The target is an Antitoxin Xre/MbcA/ParS-like toxin-binding domain-containing protein from Pseudomonadota.

Target sequence: MTTEIDFTRRLASVTAQAIDTLGSREDAERWLASAAIGLDRYRPIDLLQTSEGTELVKTLLTRMDYGVYA

Starting antibody Fv, with heavy (HC) and light (LC) chains each numbered sequentially: VH: QVQLVQSGAEVKETGESLNISCKVSGNSSTNRAISWVRQMPGNGLEWMGRIYPKNLKKNYRPSFQGHVTISADKSTSTAYLQWRSLKASDTAMYYCARGPDPGEDYDEYTAELAIWGQGTMVTVSS VL: EIVMTQSPLTLPVTPGAPASISCRSSQSLVDRFGFNVLDWYLQKPGQSPQLLIYLASNRYSGVPDRFSGSGSGTDFTLKISRVEAEDVGVYYCMQSLRGPDFGQGTRLEIK

The predicted pose of the binder on its target:
């Protein structure tokens, strides 16, 4: 119960951050569900099961905001 | 506490241009999308469009596409709603709105229109 | 883009009584991850709108617990368990799945 609430909160929060970064909900949802090079080819959504994985995703989005991105 | 402070009321004539503003004030850690919402006298709320300050992408409701321009100045944390040529039907209250800054523990960040400006009344006489 | 239909449009309520407002969307509001992207707002007379409920059922910070949201897909409900005088105003649902659309509003009145 607590773990499912934590995942739901993390997913909602990261989705909102991704929308702001990418400029659309569609692009954010696609990004979350797609393997990301900056996350060692994990899907961002798959990393949200832990706080550590969530921080990696948030950090990648922040780097994308500043244009530091390969 | 984040606040959205809008420019003052305007009385204009048809055909005139207008630029109204929405300044993000307070201690904000993010540049969240800013939306504009119209409320014509005696009517409901109508979303007009938004701008994402991080990348300057914009979305417009089709009925407003080409009639208004939404822009932002990241250095002053200000968004703008602009008309080249006002119509009498532009008489309305205009609000800006934005989501909250993110918290560490809760998902309120997802609420797109959580924080609202005080509104700018625009009156356009023919 | 998505038609949002509220009922009733005017809701007279005796103080202390419950109130229920319906919102129906022309398309599902469920996003790719299963969230219902539906918010509720209250606009009190002479004031800016204020957020009450986000993601169909979550109360925004500072909103009294007498307000609750429910529903999924295309059918949503806002409930006020015991209406107070300060609850007077116009209630709007809004979808934000695809370029936001507001419902036409429900005016809550004390009778």

Every structure and every effect on binding described here was predicted by computer rather than measured.

The first variant, HC D107R, was predicted to bind worse than the starting design. The aspartate, in CDR-H3, had packed against target R9, and the arginine version could not be placed on the target with confidence. Putting one positive side chain beside another probably made a poor match, so the aspartate stayed.

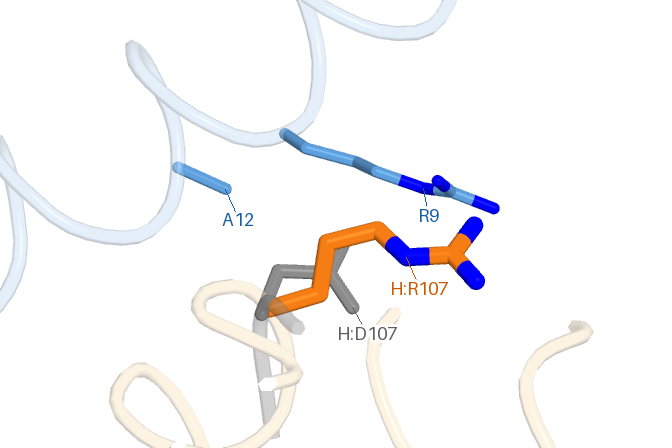
HC D107R near target R9 and A12, with the old side chain in gray, the new one in orange and target residues in blue. In every panel, a dashed line is a polar contact in that particular model; the discussion ignores those that don't recur across predictions.

LC F35Y together with LC S96H scored below the starting design. F35, in CDR-L1, had rested on T8, L11 and A12 of a target helix, while S96, in CDR-L3, only grazed target R25. No reliable arrangement emerged for the pair. A tyrosine hydroxyl could be awkward on that largely nonpolar patch, but the larger histidine might equally have been responsible.

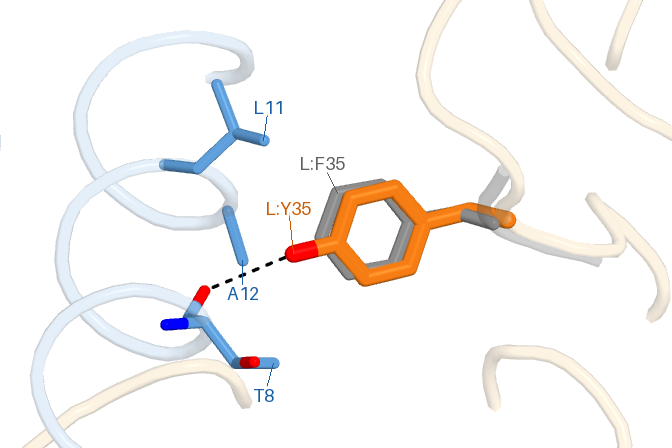
LC F35Y with target T8, L11 and A12.

Combining LC F35V with LC L97F was predicted to be severely damaging, and the binding mode became uncertain. Valine would cover much less of target T8, L11 and A12 than the ring had, and phenylalanine added bulk where L97, in CDR-L3, had just brushed target R25. Lost packing is a plausible cause, although the two changes could not be separated.

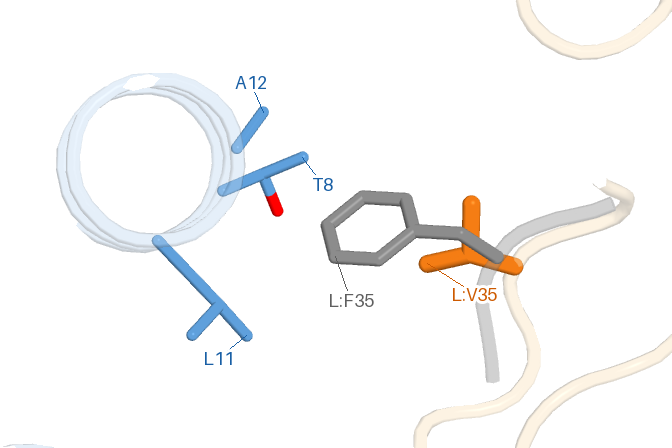
LC F35V, laid onto the earlier design's pose, with target T8, L11 and A12.

LC D31H was expected to reduce affinity. This CDR-L1 aspartate occupied a mixed electrostatic site, forming a salt bridge with target R25 while lying close to the like charge of target E29. The histidine variant had no dependable model, so it was unclear whether the missing charge or the shape of the ring mattered more.

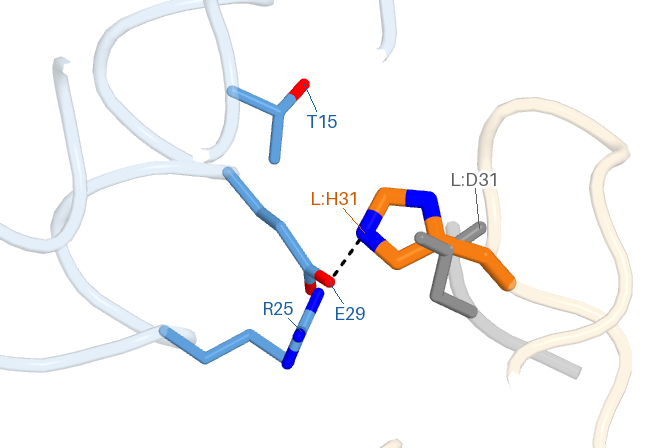
LC D31H with target T15, R25 and E29.

The change LC L97I was predicted to be tolerated, with no real gain or loss. Isoleucine made the same glancing contact with target R25 as leucine, although elsewhere HC T110 stopped packing on target A16. Two aliphatic side chains of equal size were apparently interchangeable at this margin of the interface, and leucine was retained.

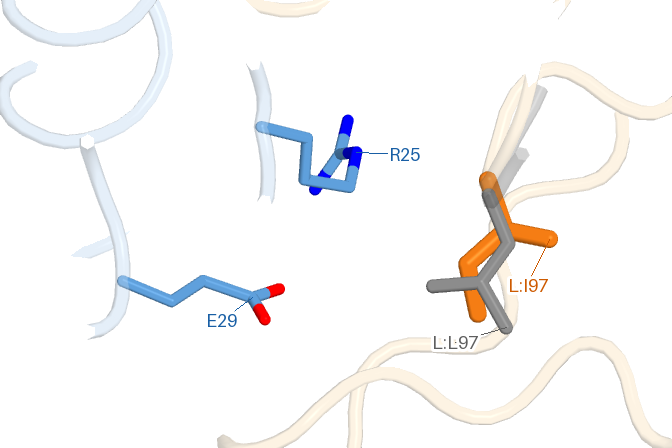
LC L97I with target R25 and E29.

With HC N59Y, the design scored far below the starting one. The asparagine, in CDR-H2, had only skimmed G23 in a target loop, and the tyrosine variant found no convincing position on the target. So slight a contact does not explain so large a loss, though there may simply have been no room for a ring.

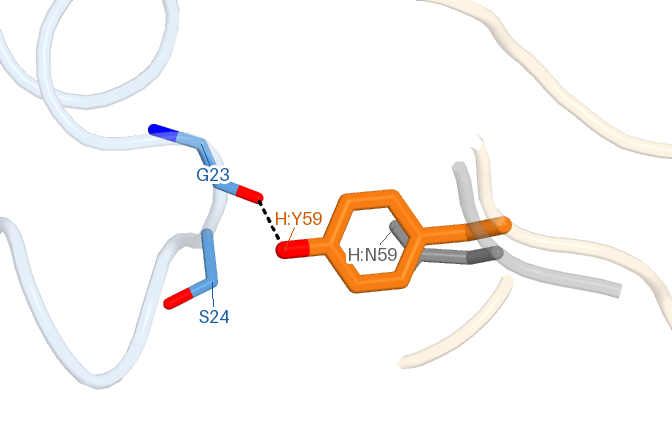
HC N59Y with target G23 and S24.

HC R32Y and LC F33W, made together, were predicted to bind much worse. HC R32, in CDR-H1, had packed on target D20 and formed a salt bridge with it. LC F33, in CDR-L1, had nestled among target L11, E29, L32 and I45. The variant gave no trustworthy complex. Tyrosine could not supply the positive charge, and tryptophan may have overfilled a mostly hydrophobic site, so either change could have done the harm.

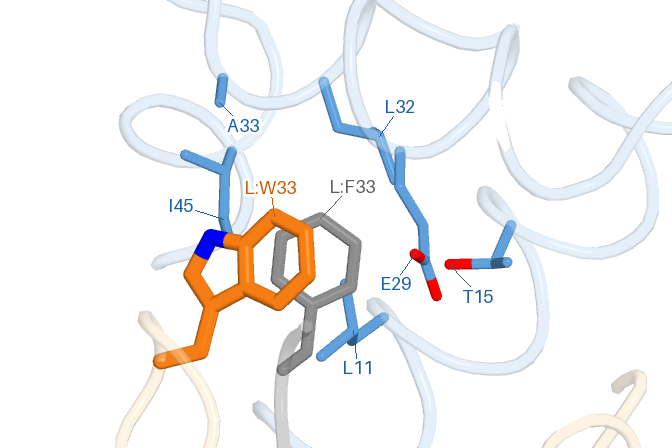
LC F33W with target L11, T15, E29, L32, A33 and I45.

LC R32K was predicted to be advantageous, and this variant became the best design so far. The CDR-L1 arginine had packed against target E29, and lysine did the same, with neither forming a salt bridge. The contacts therefore did not account for the gain. Perhaps a slimmer side chain sat more easily against the helix than the broad guanidinium group.

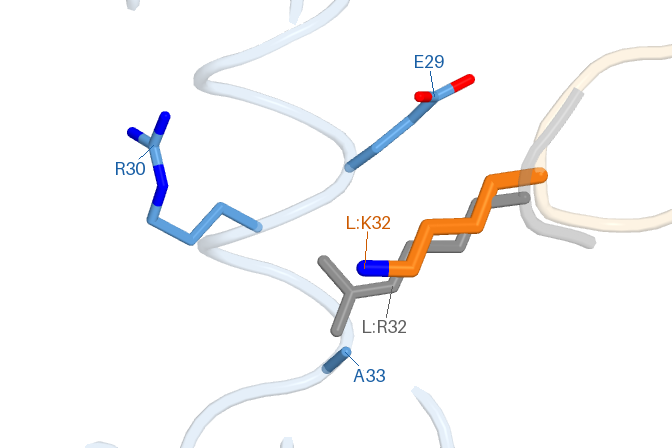
LC R32K with target E29, R30 and A33.

On that lysine background, LC L97W scored below the best design so far. Leucine had made marginal contact with target R25, and tryptophan reached target E29 as well but only brushed both. The large ring seemed to gain no useful packing between these charged side chains, and it was not kept.

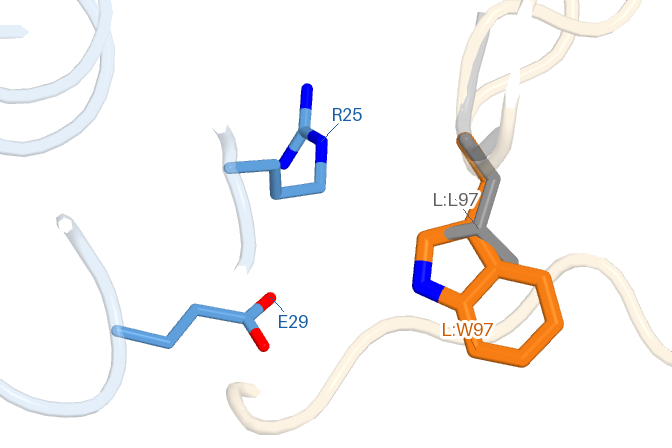
LC L97W with target R25 and E29.

The pairing of HC P53V and LC L97V was expected to reduce affinity. Neither proline nor valine at HC 53, in CDR-H2, touched the target consistently, and valine at LC 97 grazed target R25 as leucine had. The differences appeared elsewhere: LC K32 gained a backbone hydrogen bond to target E29, while HC N55 lost its hydrogen bond to the backbone of target D20. Removing the proline may have loosened CDR-H2, but that change was never tested alone.

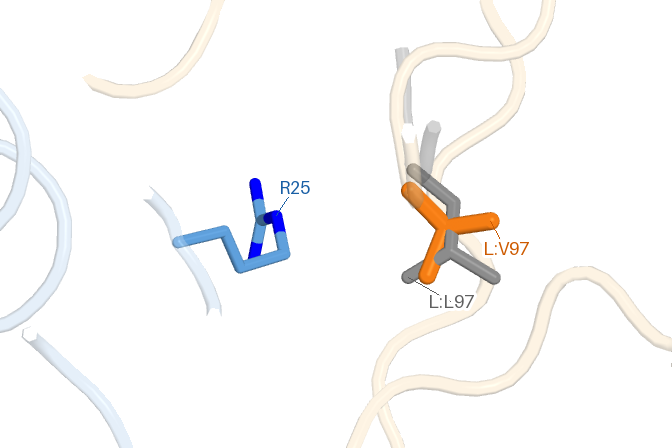
LC L97V with target R25.

HC Y109R with LC S96N was predicted to be highly damaging. Y109, in CDR-H3, had lain along the target helix over S13, A16 and Q17, whereas S96 had scarcely reached target R25. The new complex could not be modelled with confidence. Arginine may have been unwelcome in a region that includes target K58, though a contribution from the asparagine could not be excluded.

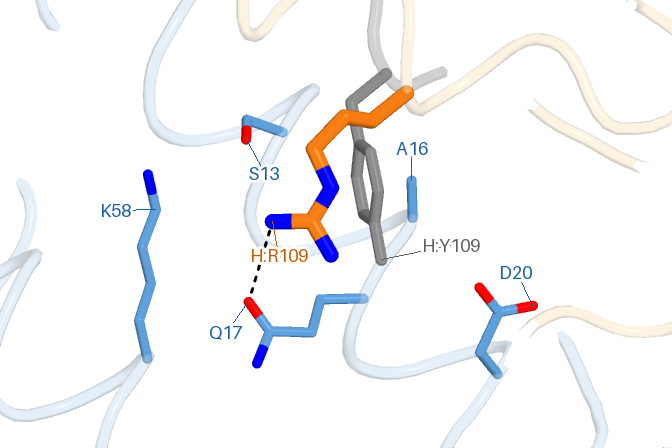
HC Y109R with target S13, A16, Q17, D20 and K58.

LC D31Q scored about level with the best design so far. Glutamine gave up the salt bridge to target R25, but it also removed the like charge beside target E29, and instead packed on that glutamate and hydrogen bonded to it. Elsewhere, HC A33 lost a backbone hydrogen bond to target D20, and HC Y106 lost its packing on target S13. Gains and losses apparently cancelled, showing that the salt bridge was replaceable in the model. The aspartate remained.

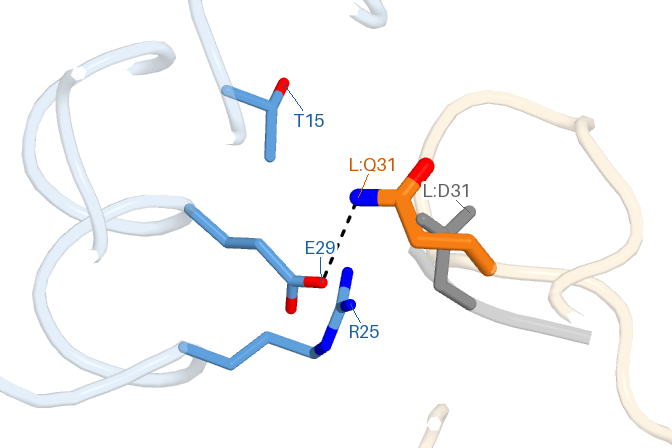
LC D31Q with target T15, R25 and E29.

LC D31N was predicted to bind far worse, and its placement on the target was unreliable. Asparagine keeps the shape of aspartate without the charge that paired with target R25. Since neutral glutamine had been tolerated, charge alone could not be the explanation. One reading is that this position needed either the salt bridge or a good substitute contact with target E29, which the longer, more flexible glutamine could make and asparagine and histidine could not.

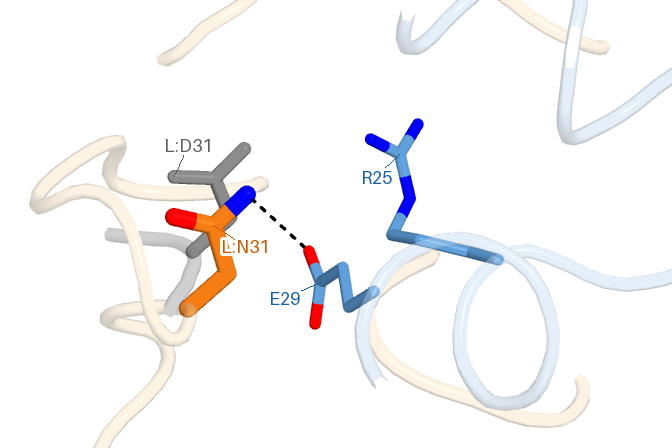
LC D31N with target R25 and E29.

HC T110S was expected to enhance affinity, and it joined LC K32 in the best design so far. The CDR-H3 threonine had packed on target A12, whereas serine made a hydrogen bond to that residue's backbone. LC K32 also picked up a backbone hydrogen bond to target E29. Dropping the methyl group probably let the hydroxyl approach the helix at a better angle, since a small target residue such as alanine leaves its main chain accessible.

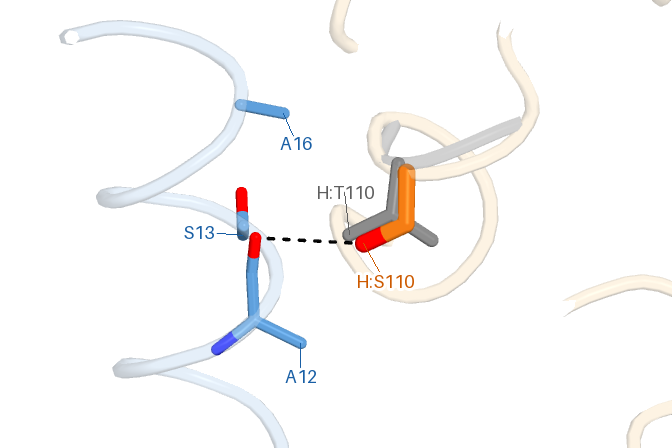
HC T110S with target A12, S13 and A16.

The variant carrying HC Y52I scored well below the best design so far, by a large margin. The CDR-H2 tyrosine had covered target I19, D20 and G23, where the helix runs into a loop. With isoleucine, no binding mode was clearly supported. Glycine leaves an open surface for a flat ring to lie against, and a shorter, branched side chain presumably could not span it.

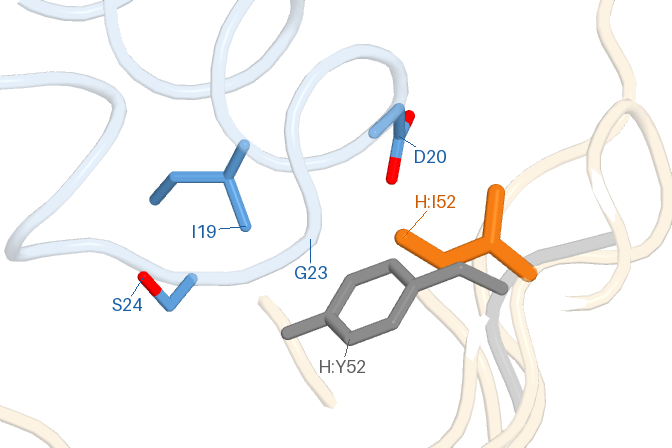
HC Y52I with target I19, D20, G23 and S24.

For HC R32N, the prediction was a severe reduction in affinity. Arginine had both packed on target D20 and paired with its charge, and the asparagine variant did not settle into a credible complex. Asparagine is short and neutral, so it was unlikely to replace either interaction. Unlike the earlier tyrosine, this change was made alone, which tied the loss directly to this position.

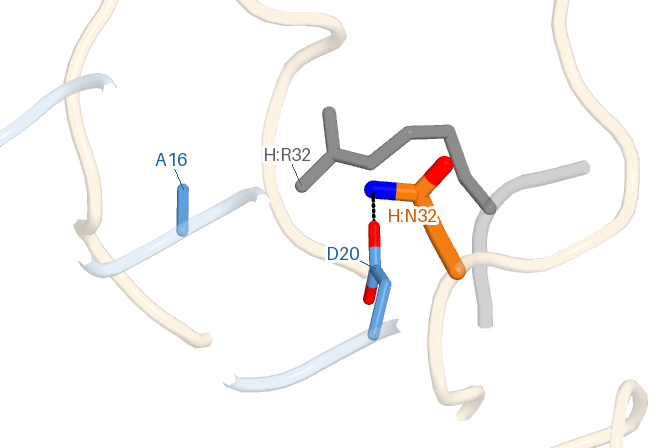
HC R32N with target A16 and D20.

LC K32D was predicted to be neutral. Aspartate kept both the packing on target E29 and the backbone hydrogen bond to it, despite bringing a like charge close by. That a charge reversal made so little difference suggested that this position worked through its backbone and its fit more than through electrostatics. Lysine was carried forward.

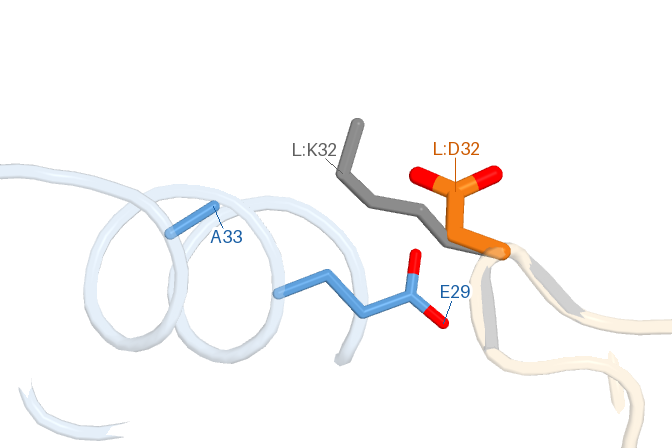
LC K32D with target E29 and A33.

HC Y106E combined with HC Y109D was predicted to bind better, and both CDR-H3 changes were adopted. Y106 had packed on target S13 and K58; glutamate kept the S13 contact and formed a salt bridge with K58. Y109 had spread over target S13, A16 and Q17; aspartate gave up the last two but packed on S13 and hydrogen bonded to it. This polar, basic part of the target seemed to reward well-placed carboxylates over aromatic coverage, consistent with the earlier losses when arginine entered this loop. How the benefit divided between the two changes is unknown.

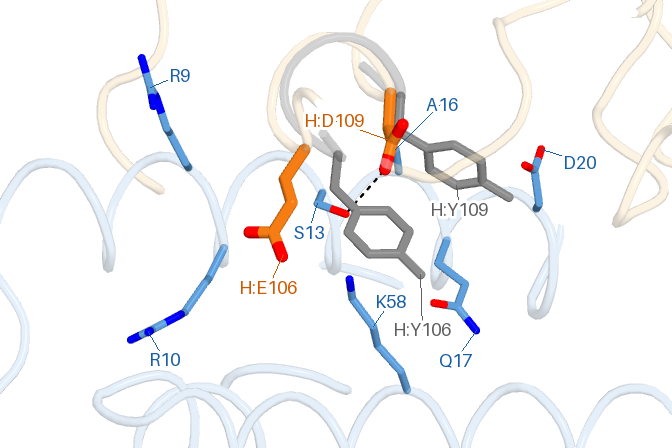
HC Y109D and HC Y106E with target R9, R10, S13, A16, Q17, D20 and K58.

That variant was the best overall. It carried LC R32K and HC Y106E, Y109D and T110S, scored far above the starting design, and had a confidently predicted interface.

Final sequence: VH: QVQLVQSGAEVKETGESLNISCKVSGNSSTNRAISWVRQMPGNGLEWMGRIYPKNLKKNYRPSFQGHVTISADKSTSTAYLQWRSLKASDTAMYYCARGPDPGEDEDEDSAELAIWGQGTMVTVSS VL: EIVMTQSPLTLPVTPGAPASISCRSSQSLVDKFGFNVLDWYLQKPGQSPQLLIYLASNRYSGVPDRFSGSGSGTDFTLKISRVEAEDVGVYYCMQSLRGPDFGQGTRLEIK

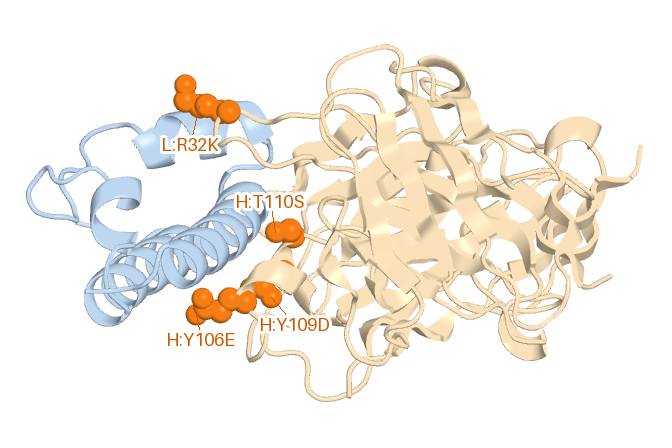
The whole final complex, with the target in pale blue, the binder in pale orange and side chains that differ from the start as orange spheres.

The predictions favor a binder that meets each part of this target with different chemistry. Around target D20, they favor a long, positive side chain at HC 32 and an aromatic ring at HC 52 lying across target I19, D20 and G23. In the final model, HC K54 added a salt bridge to target D65, and HC N55 and K57 hydrogen bonded to the target backbone from D20 to L22, though none of these three was varied. Facing target R9, S13 and K58, the preference is for acidic residues at HC 106, 107 and 109, with a small serine at HC 110 to reach the backbone of target A12.

On the light chain, the predictions support keeping the phenylalanines at LC 33 and 35 against the hydrophobic surface around target L11, although both were altered only in paired changes. LC 31 is best served by aspartate for target R25 or glutamine for target E29, while LC 32 accepts either lysine or aspartate, with lysine preferred over arginine. The things to avoid are arginine in the acidic stretch of CDR-H3, asparagine or histidine at LC 31, shorter replacements for HC R32 and Y52, and large rings at HC 59 or LC 97, where contact with the target was only marginal.